# A helical minibinder against an ECF sigma factor

A tryptophan marks one end of the binding site on the ECF-subfamily RNA polymerase sigma-70 factor of Ornithinimicrobium cerasi. Beside its broad indole ring lies a patch of phenylalanines and alanines with an acidic rim, and further along is a second nonpolar surface, rich in leucine and methionine. The starting binder, 63 residues long, meets this site with two helices and the loop that joins them. All structures and binding outcomes described here are computational predictions, and none comes from an assay.

Target sequence: MALRLAGSESPAMSGTDLRDATWFDGFFAQHATAIHRYFVRRANHSDVEDLSAEVFATAWRRRDKVPEGFELPWLYKTASFVLANHRRKPTLTLIADYGTGEEGARTSRSVDPAELVMADDEVRRAMSKLSARDRTVLMLHAWEGLDGEGLAHALGLTRGGAAAALSRARARLRNAWDDDH

Starting binder: MSEKEKARARYEILAEGIILVDNLEMIKALEKKGLPPEVAEQLRRRVREDYREKVREIRRRAQ

Co-folded model of the target and the binder:
Amino acid sequence: MALRLAGSESPAMSGTDLRDATWFDGFFAQHATAIHRYFVRRANHSDVEDLSAEVFATAWRRRDKVPEGFELPWLYKTASFVLANHRRKPTLTLIADYGTGEEGARTSRSVDPAELVMADDEVRRAMSKLSARDRTVLMLHAWEGLDGEGLAHALGLTRGGAAAALSRARARLRNAWDDDH
Amino acid sequence: MSEKEKARARYEILAEGIILVDNLEMIKALEKKGLPPEVAEQLRRRVREDYREKVREIRRRAQ
């Protein structure tokens, strides 16, 4: 058998080479919401973005292994492993997991929503007037359509507690927009 | 346009802003987990442009 170095050209490059930054930004844009929603329903709010990022970091590292046409099932399976690993940690988490109280006042040393929303000053202003908890409650309701028992489960609250949290968040959003007149 | 439609549009725009911030926080975490900086920066441009387009559409509908 002849050894052909010219035939060693890899025209069918590995999925890693073909799955570059452009592939990843489309992949993330298409699936990030579903994975975020997965963790919102199953983990503390303060962990959701980090757990979601672990899933996508895994997808980036293993991008040649993500099956074409089965990306979302693969992501959900990956998310289930990430969640299981997260749960092996001690169950005691910060009391201020929704950003209320003084530990919530330490705020995230991560992204401040008001500082990062640069394209729309009206949105930035409204978001800066809401607590992290209010923003989470509104997102769950507006984004996933959760209410009642579903919202209670997502927040780790009683049904009545979730209803009160939603009512307060809505009232604060209305006041933050200042558009009653 | 009714006050009800204006209020709905503002609610939708806020929801899109929350999604953008969540995505930007995920991208920051991705960088800490080894996503190359140039990949992360391209991803930021994508999520910001997606946000701007969604807001433009919501405002167009509300006019």

Each mutant is made from the best design so far, called the baseline, and compared with it. Mutations always refer to the binder.

## The loop and its adjoining helices

The predicted verdict on L35I is essentially unchanged binding. In the binder's loop, L35 rests against target F24 and the tryptophan, W60. Isoleucine keeps only the W60 contact, but binder V39 now reaches F24, while binder I27 and R46 meet target F28 and A29, respectively. These neighbours may make up for the altered branching. The baseline keeps its leucine.

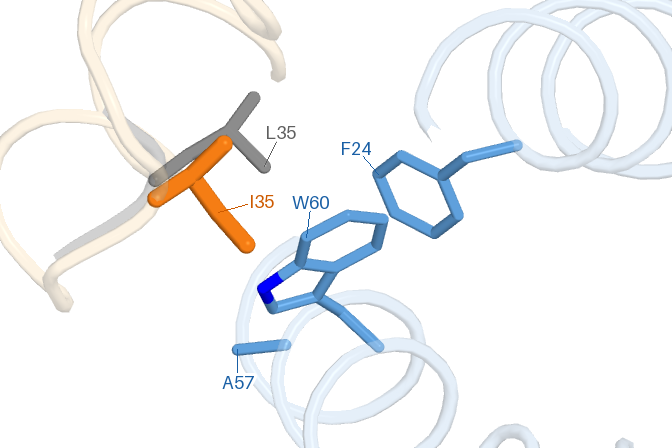
L35I is shown with the old side chain in gray, the new one in orange, and target F24, A57 and W60 in blue. Throughout, dashed lines are the polar contacts of just the one model drawn; the discussion ignores those that don't recur across predictions.

The computed effect of D22Y+K33L+P36F+V39L, judged against the baseline, is a large reduction in binding. On the first helix, binder D22 lies against target H36, and K33 forms salt bridges with target D50 and E54. Binder P36 in the loop and V39 on the second helix both touch target W60. Leucine cannot replace the lysine's charge, and the larger residues may crowd their sites, but the mutant has no reliable pose in which to check either idea.

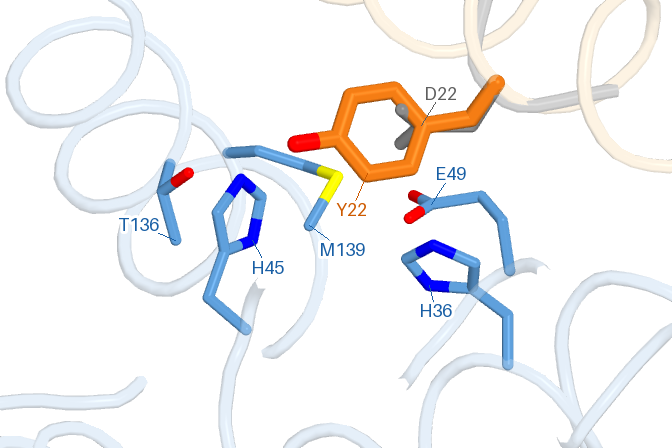
D22Y is laid onto the baseline pose near target H36, E49 and M139.

According to the prediction, A15Q+L35A binds far worse than the baseline. Binder A15, on the first helix, only grazes target A142, and glutamine puts a longer, polar group there. Alanine at 35 removes most of the side chain that covers target F24 and W60. Either change could be responsible, and the new contacts cannot be modelled with confidence.

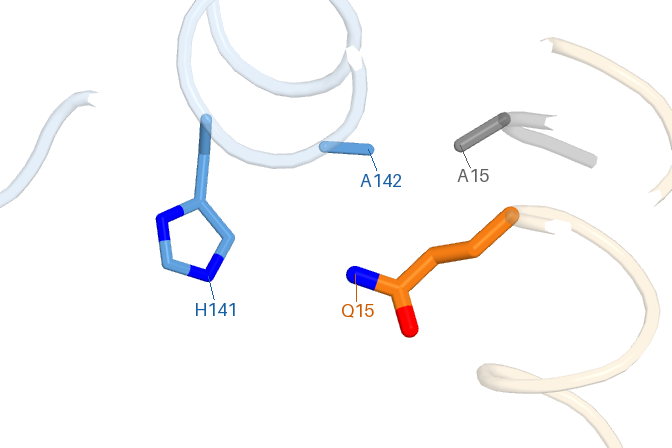
A15Q is shown with target H141 and A142.

Once L30A is introduced, binding is expected to fall sharply. Binder L30, late in the first helix, nestles among target F24, F28, A53, F56 and A57. With alanine there, no dependable bound arrangement emerges. Because this mutation stands alone, the loss belongs to position 30, probably because a methyl group cannot fill the hydrophobic pocket that leucine occupies.

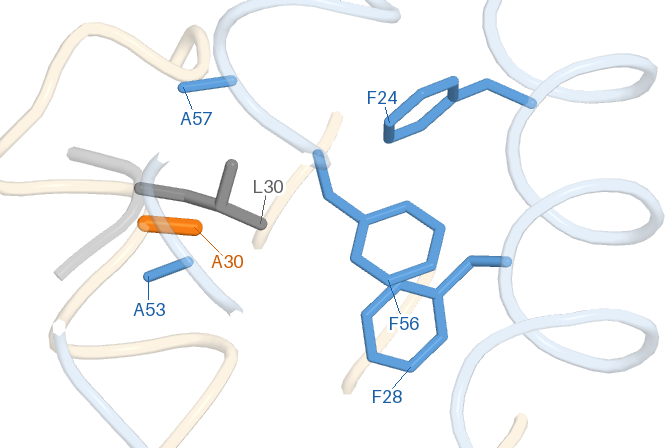
L30A is shown among target F24, F28, A53, F56 and A57.

When evaluated, V21W+A29Y+K33N+L43R badly hurts predicted binding. In the baseline, binder V21 contacts target M127, A29 brushes target D50 and A53, and L43 on the second helix lies over target F24, D25 and F28. The mutant adds bulky rings, removes the charge of K33 and brings arginine to a largely aromatic surface. Its placement is uncertain, and these possible costs cannot be separated.

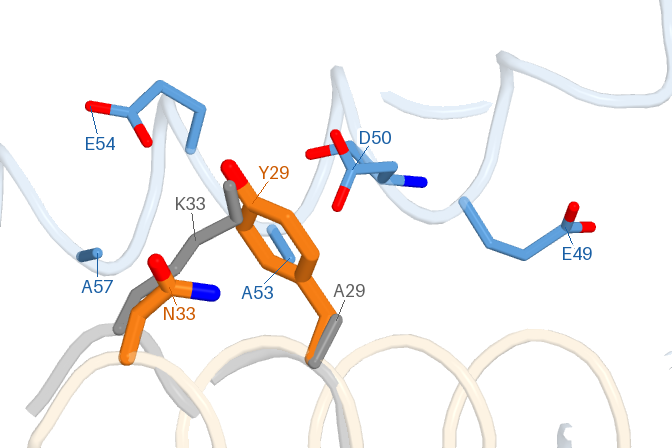
K33N and A29Y are laid onto the baseline pose beside target E49, D50, A53, E54 and A57.

For N23E+L35F, the computed verdict is greatly reduced binding. Binder N23, midway along the first helix, leans on target F28, whose ring offers no partner for a negative charge. Phenylalanine at 35 remains hydrophobic but may fit poorly between target F24 and W60. Without a trustworthy pose, both explanations are conjecture, and the starting design remains the baseline.

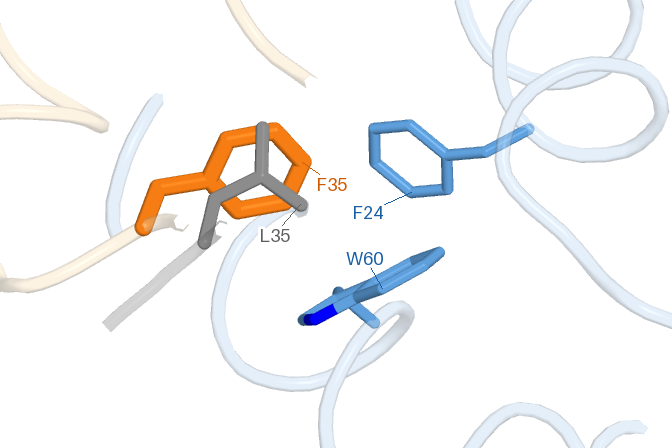
L35F is shown with target F24 and W60.

## The flank away from the loop

The predicted effect of R48I on binding is about neutral. Binder R48, on the second helix, only skims target L116, and isoleucine makes no lasting contact with the target. Exchanging a charged side chain for a nonpolar one seems to matter little at this peripheral position. The mutation is not retained.

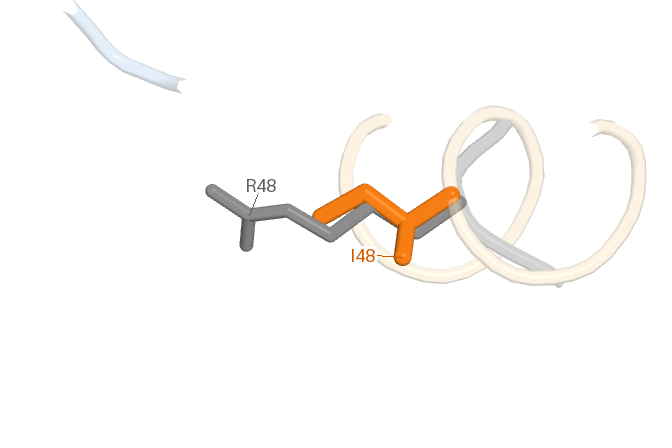
R48I is shown with the old binder laid onto the new pose and no target residue near enough to draw.

According to the prediction, R10A binds better than the baseline. Early in the first helix, binder R10 forms a salt bridge with target E122 and lies against W177. Alanine gives these up and contacts target L173. Elsewhere, binder Y11 gains target R170, R48 gains target A119, and Y51 gains target V123. The short side chain may let this flank settle more closely, outweighing the lost ion pair. R10A becomes the baseline.

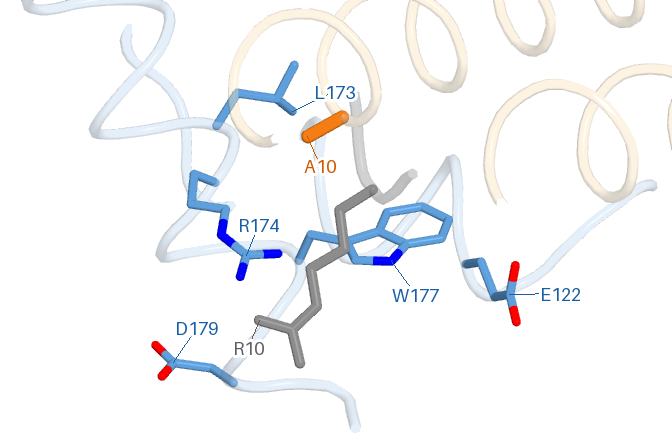
R10A is shown with target E122, L173 and W177.

## The first helix and the acidic rim

With I19N+A29F+K33Y+P36W in place, binding is expected to drop far below the new baseline. Binder I19 now only grazes target T33, and A29 lightly touches target E49 and A53. The firmer contacts belong to binder K33, at target D50 and E54, and P36, at target W60. Lost charge pairing and excess aromatic bulk are both plausible causes, though the mutant cannot be placed reliably.

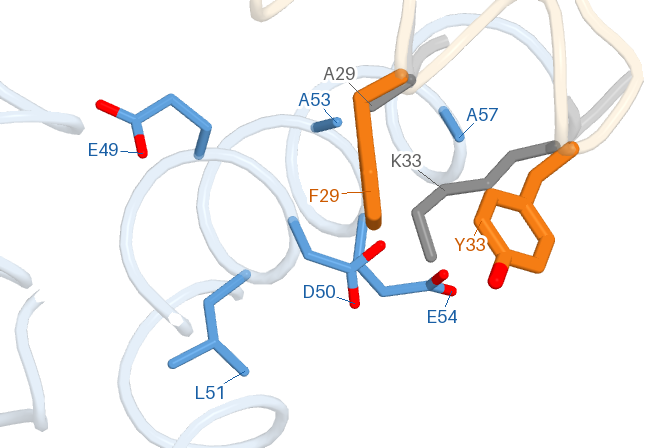
K33Y and A29F are laid onto the baseline pose near target E49, D50, A53 and E54.

On evaluation, Y11K+I19L+L20I+L30E severely hurts modelled binding. Binder Y11 lies among target L138, H141, R170 and L173 and hydrogen bonds to H141. The exchanges at 19 and 20, near target T33 and A119, are conservative, whereas the others put charges at the tyrosine's site and in the L30 pocket. Burying an unpaired charge is generally costly, which may explain why no convincing complex emerges.

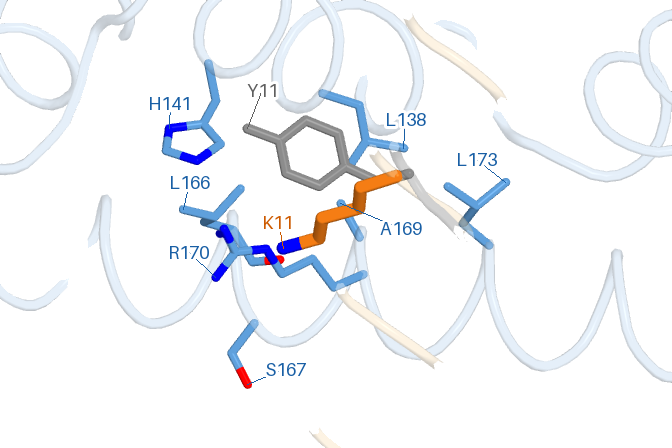
Y11K is laid onto the baseline pose among target L138, H141, R170 and L173.

The verdict on K33N+R46V is a steep loss of predicted binding. Asparagine cannot sustain the salt bridges to target D50 and E54, and valine replaces a second-helix arginine that rests on target D25. The resulting pose is unclear, but both mutations take positive charge away from acidic neighbours, suggesting poorer electrostatic complementarity.

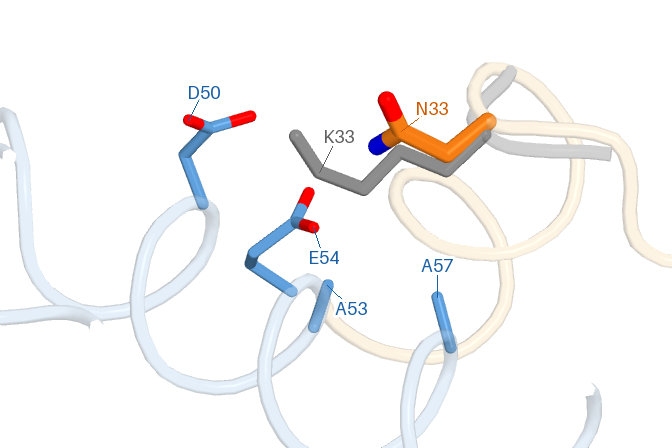
K33N is laid onto the baseline pose with target D50, A53, E54 and A57.

The computed effect of K28E, judged against the baseline, is a large reduction in binding. Neither lysine nor glutamate at this first-helix position keeps a contact with the target, yet the binder moves. Its E25 comes close to the like-charged target E49, while its Y11, R48 and Y51 lose target R170, A119 and D120, respectively. Direct contacts at 28 do not explain the result. The charge reversal may act at a distance on the acidic rim or disturb the binder itself.

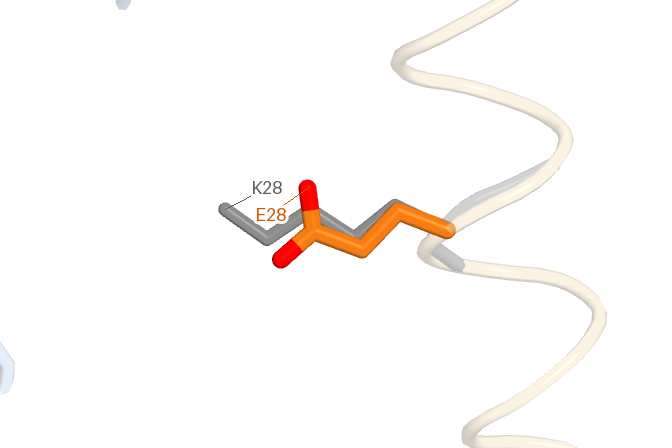
K28E is shown with the old binder laid onto the new pose and no target residue within drawing range.

According to the prediction, K33R+Q42Y binds far worse than the baseline. Arginine preserves the charge facing target D50 and E54 but alters its reach and shape. On the second helix, binder Q42 hydrogen bonds to target T22 and D25, an arrangement that tyrosine is unlikely to reproduce. The mutant has no well-defined pose, so keeping the charge at 33 is not enough in this combination.

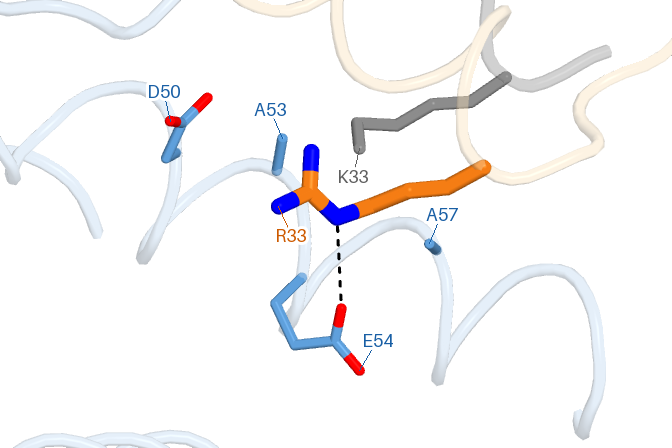
K33R is shown beside target D50, A53, E54 and A57.

Once I13T+L24I+L30F+R48A is introduced, binding is expected to decrease markedly. Binder I13 contacts target W177, while R48 and, more faintly, L24 touch target A119. Phenylalanine at 30 may be too large or rigid for the pocket lined by target F24, F28 and F56. The accompanying mutations and the lack of a reliable pose leave that inference open.

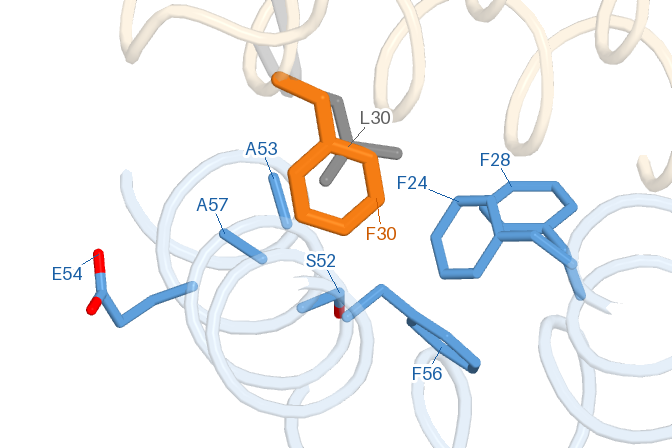
L30F is laid onto the baseline pose among target F24, F28, A53, F56 and A57.

## The leucine and methionine surface

When evaluated, I19R hurts predicted binding. Arginine, like isoleucine, only brushes target T33, so the local contacts explain little. The binder shifts as a whole: its K6 and A7 meet target W143 and its A10 meets target A142, while Y11 leaves target L138, H141 and R170. The new contacts apparently fail to repay those lost.

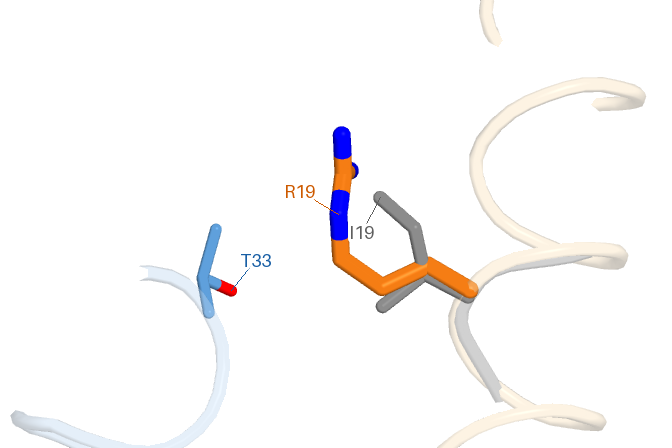
I19R is shown near target T33, with the old binder laid onto the new pose.

The modelled verdict on V21L+V39Y is much weaker binding. Binder position 21 moves from target L116 to H141 and A142, while tyrosine at 39 keeps the valine's partners, target A21 and W60. In the altered pose, binder Y11 loses target H141, R170 and L173. Extra bulk at either position may displace the first helix. The baseline still carries R10A alone.

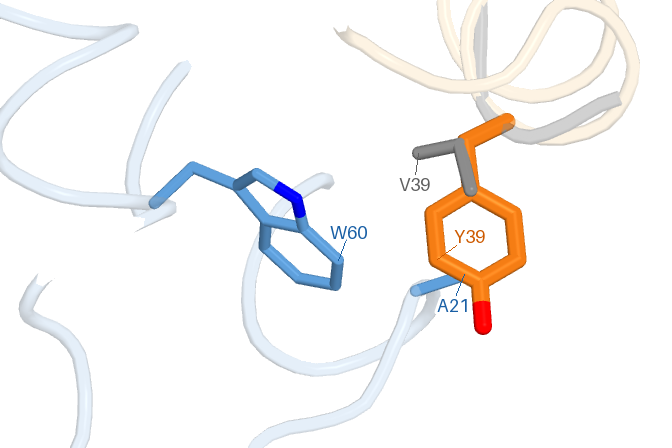
V39Y is shown with target A21 and W60, with the old binder laid onto the new pose.

The predicted effect of Y11L+K32R on binding is an improvement. Leucine at 11 gives up the hydrogen bond to target H141 and sits against the nonpolar target L138 and A142. Near the loop, binder K32 has no steady partner, whereas arginine forms a salt bridge with target D50. The pose adjusts, and binder D22, R48 and Y51 lose target W143, A119 and D120, respectively. Either the aliphatic fit or the new ion pair could supply the gain, and both mutations join R10A in the baseline.

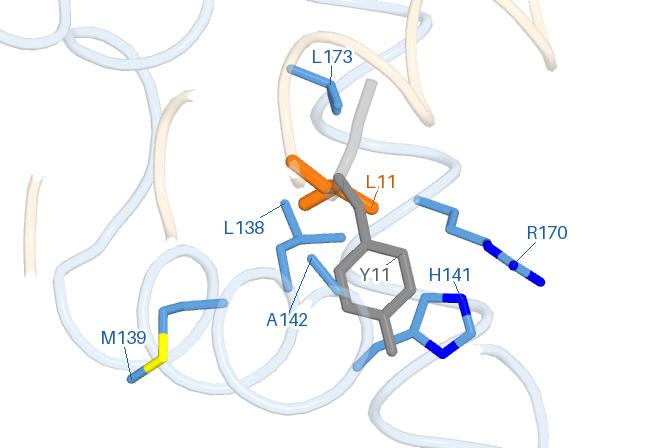
Y11L is shown among target L138, H141, A142, R170 and L173.

## The histidine and the aromatic patch

According to the prediction, A10R+D22N+L35V+L43A binds better than the baseline. Asparagine at 22 keeps the contact with target H36 while removing a negative charge beside target E49, which plausibly relieves repulsion. Valine at 35 trades target F24 for A57 and stays on W60, and alanine at 43 leaves target F24 and F28, retaining D25. As the binder resettles, its I27 and V39 take up contacts with target F28 and F24, respectively.

Binder A10 touches target W177 in the baseline, but the restored arginine has no steady partner, suggesting that alanine's earlier advantage may depend on the pose. Binder R32 also loses its salt bridge to target D50. No single mutation can be credited, and the whole set is carried forward.

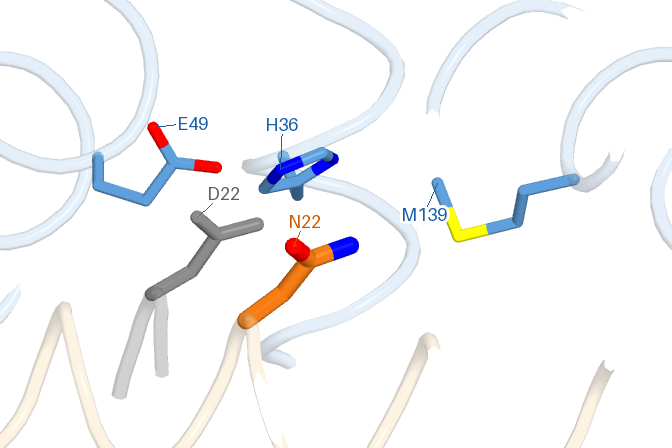
D22N is shown with target H36, E49 and M139.

## The interface as a whole

The best design differs from the start by Y11L+D22N+K32R+L35V+L43A, with position 10 back at arginine. It is predicted to bind far better than the starting binder, and its interface is modelled with confidence.

Final binder: MSEKEKARARLEILAEGIILVNNLEMIKALERKGVPPEVAEQARRRVREDYREKVREIRRRAQ

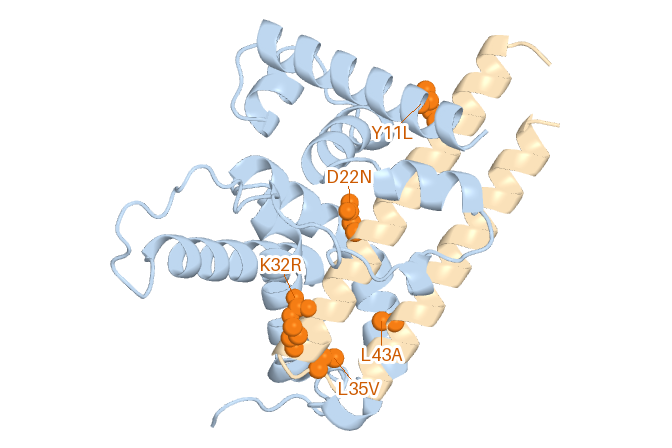
The final complex is shown with the target in pale blue, the binder in pale orange, and side chains that differ from the start as orange spheres.

The predictions favor a hydrophobic first-helix face anchored by binder L30 in the pocket of target F24, F28, A53, F56 and A57, with binder M26 and I27 alongside. Binder L14, A15, I18, I19 and V21 extend that face over target M127, M139, W143 and L173, although some of these positions are never varied. Around target W60, the favored design uses compact nonpolar residues at binder positions 35, 36 and 39.

At the acidic rim, the predictions favor basic or neutral polar partners. Binder K33 pairs with target D50 and E54, R46 with target D25, and R59 with target D120. The amide of binder Q42 hydrogen bonds to target T22 and D25, and an uncharged N22 sits against target H36.

The clearest things to avoid, each predicted to weaken binding on its own, are shrinking L30 to alanine, reversing the charge of K28 and placing arginine at 19. The combined mutants also argue, less directly, against replacing K33 or Q42, putting charge into the L30 pocket, and adding large aromatic side chains in or near the loop.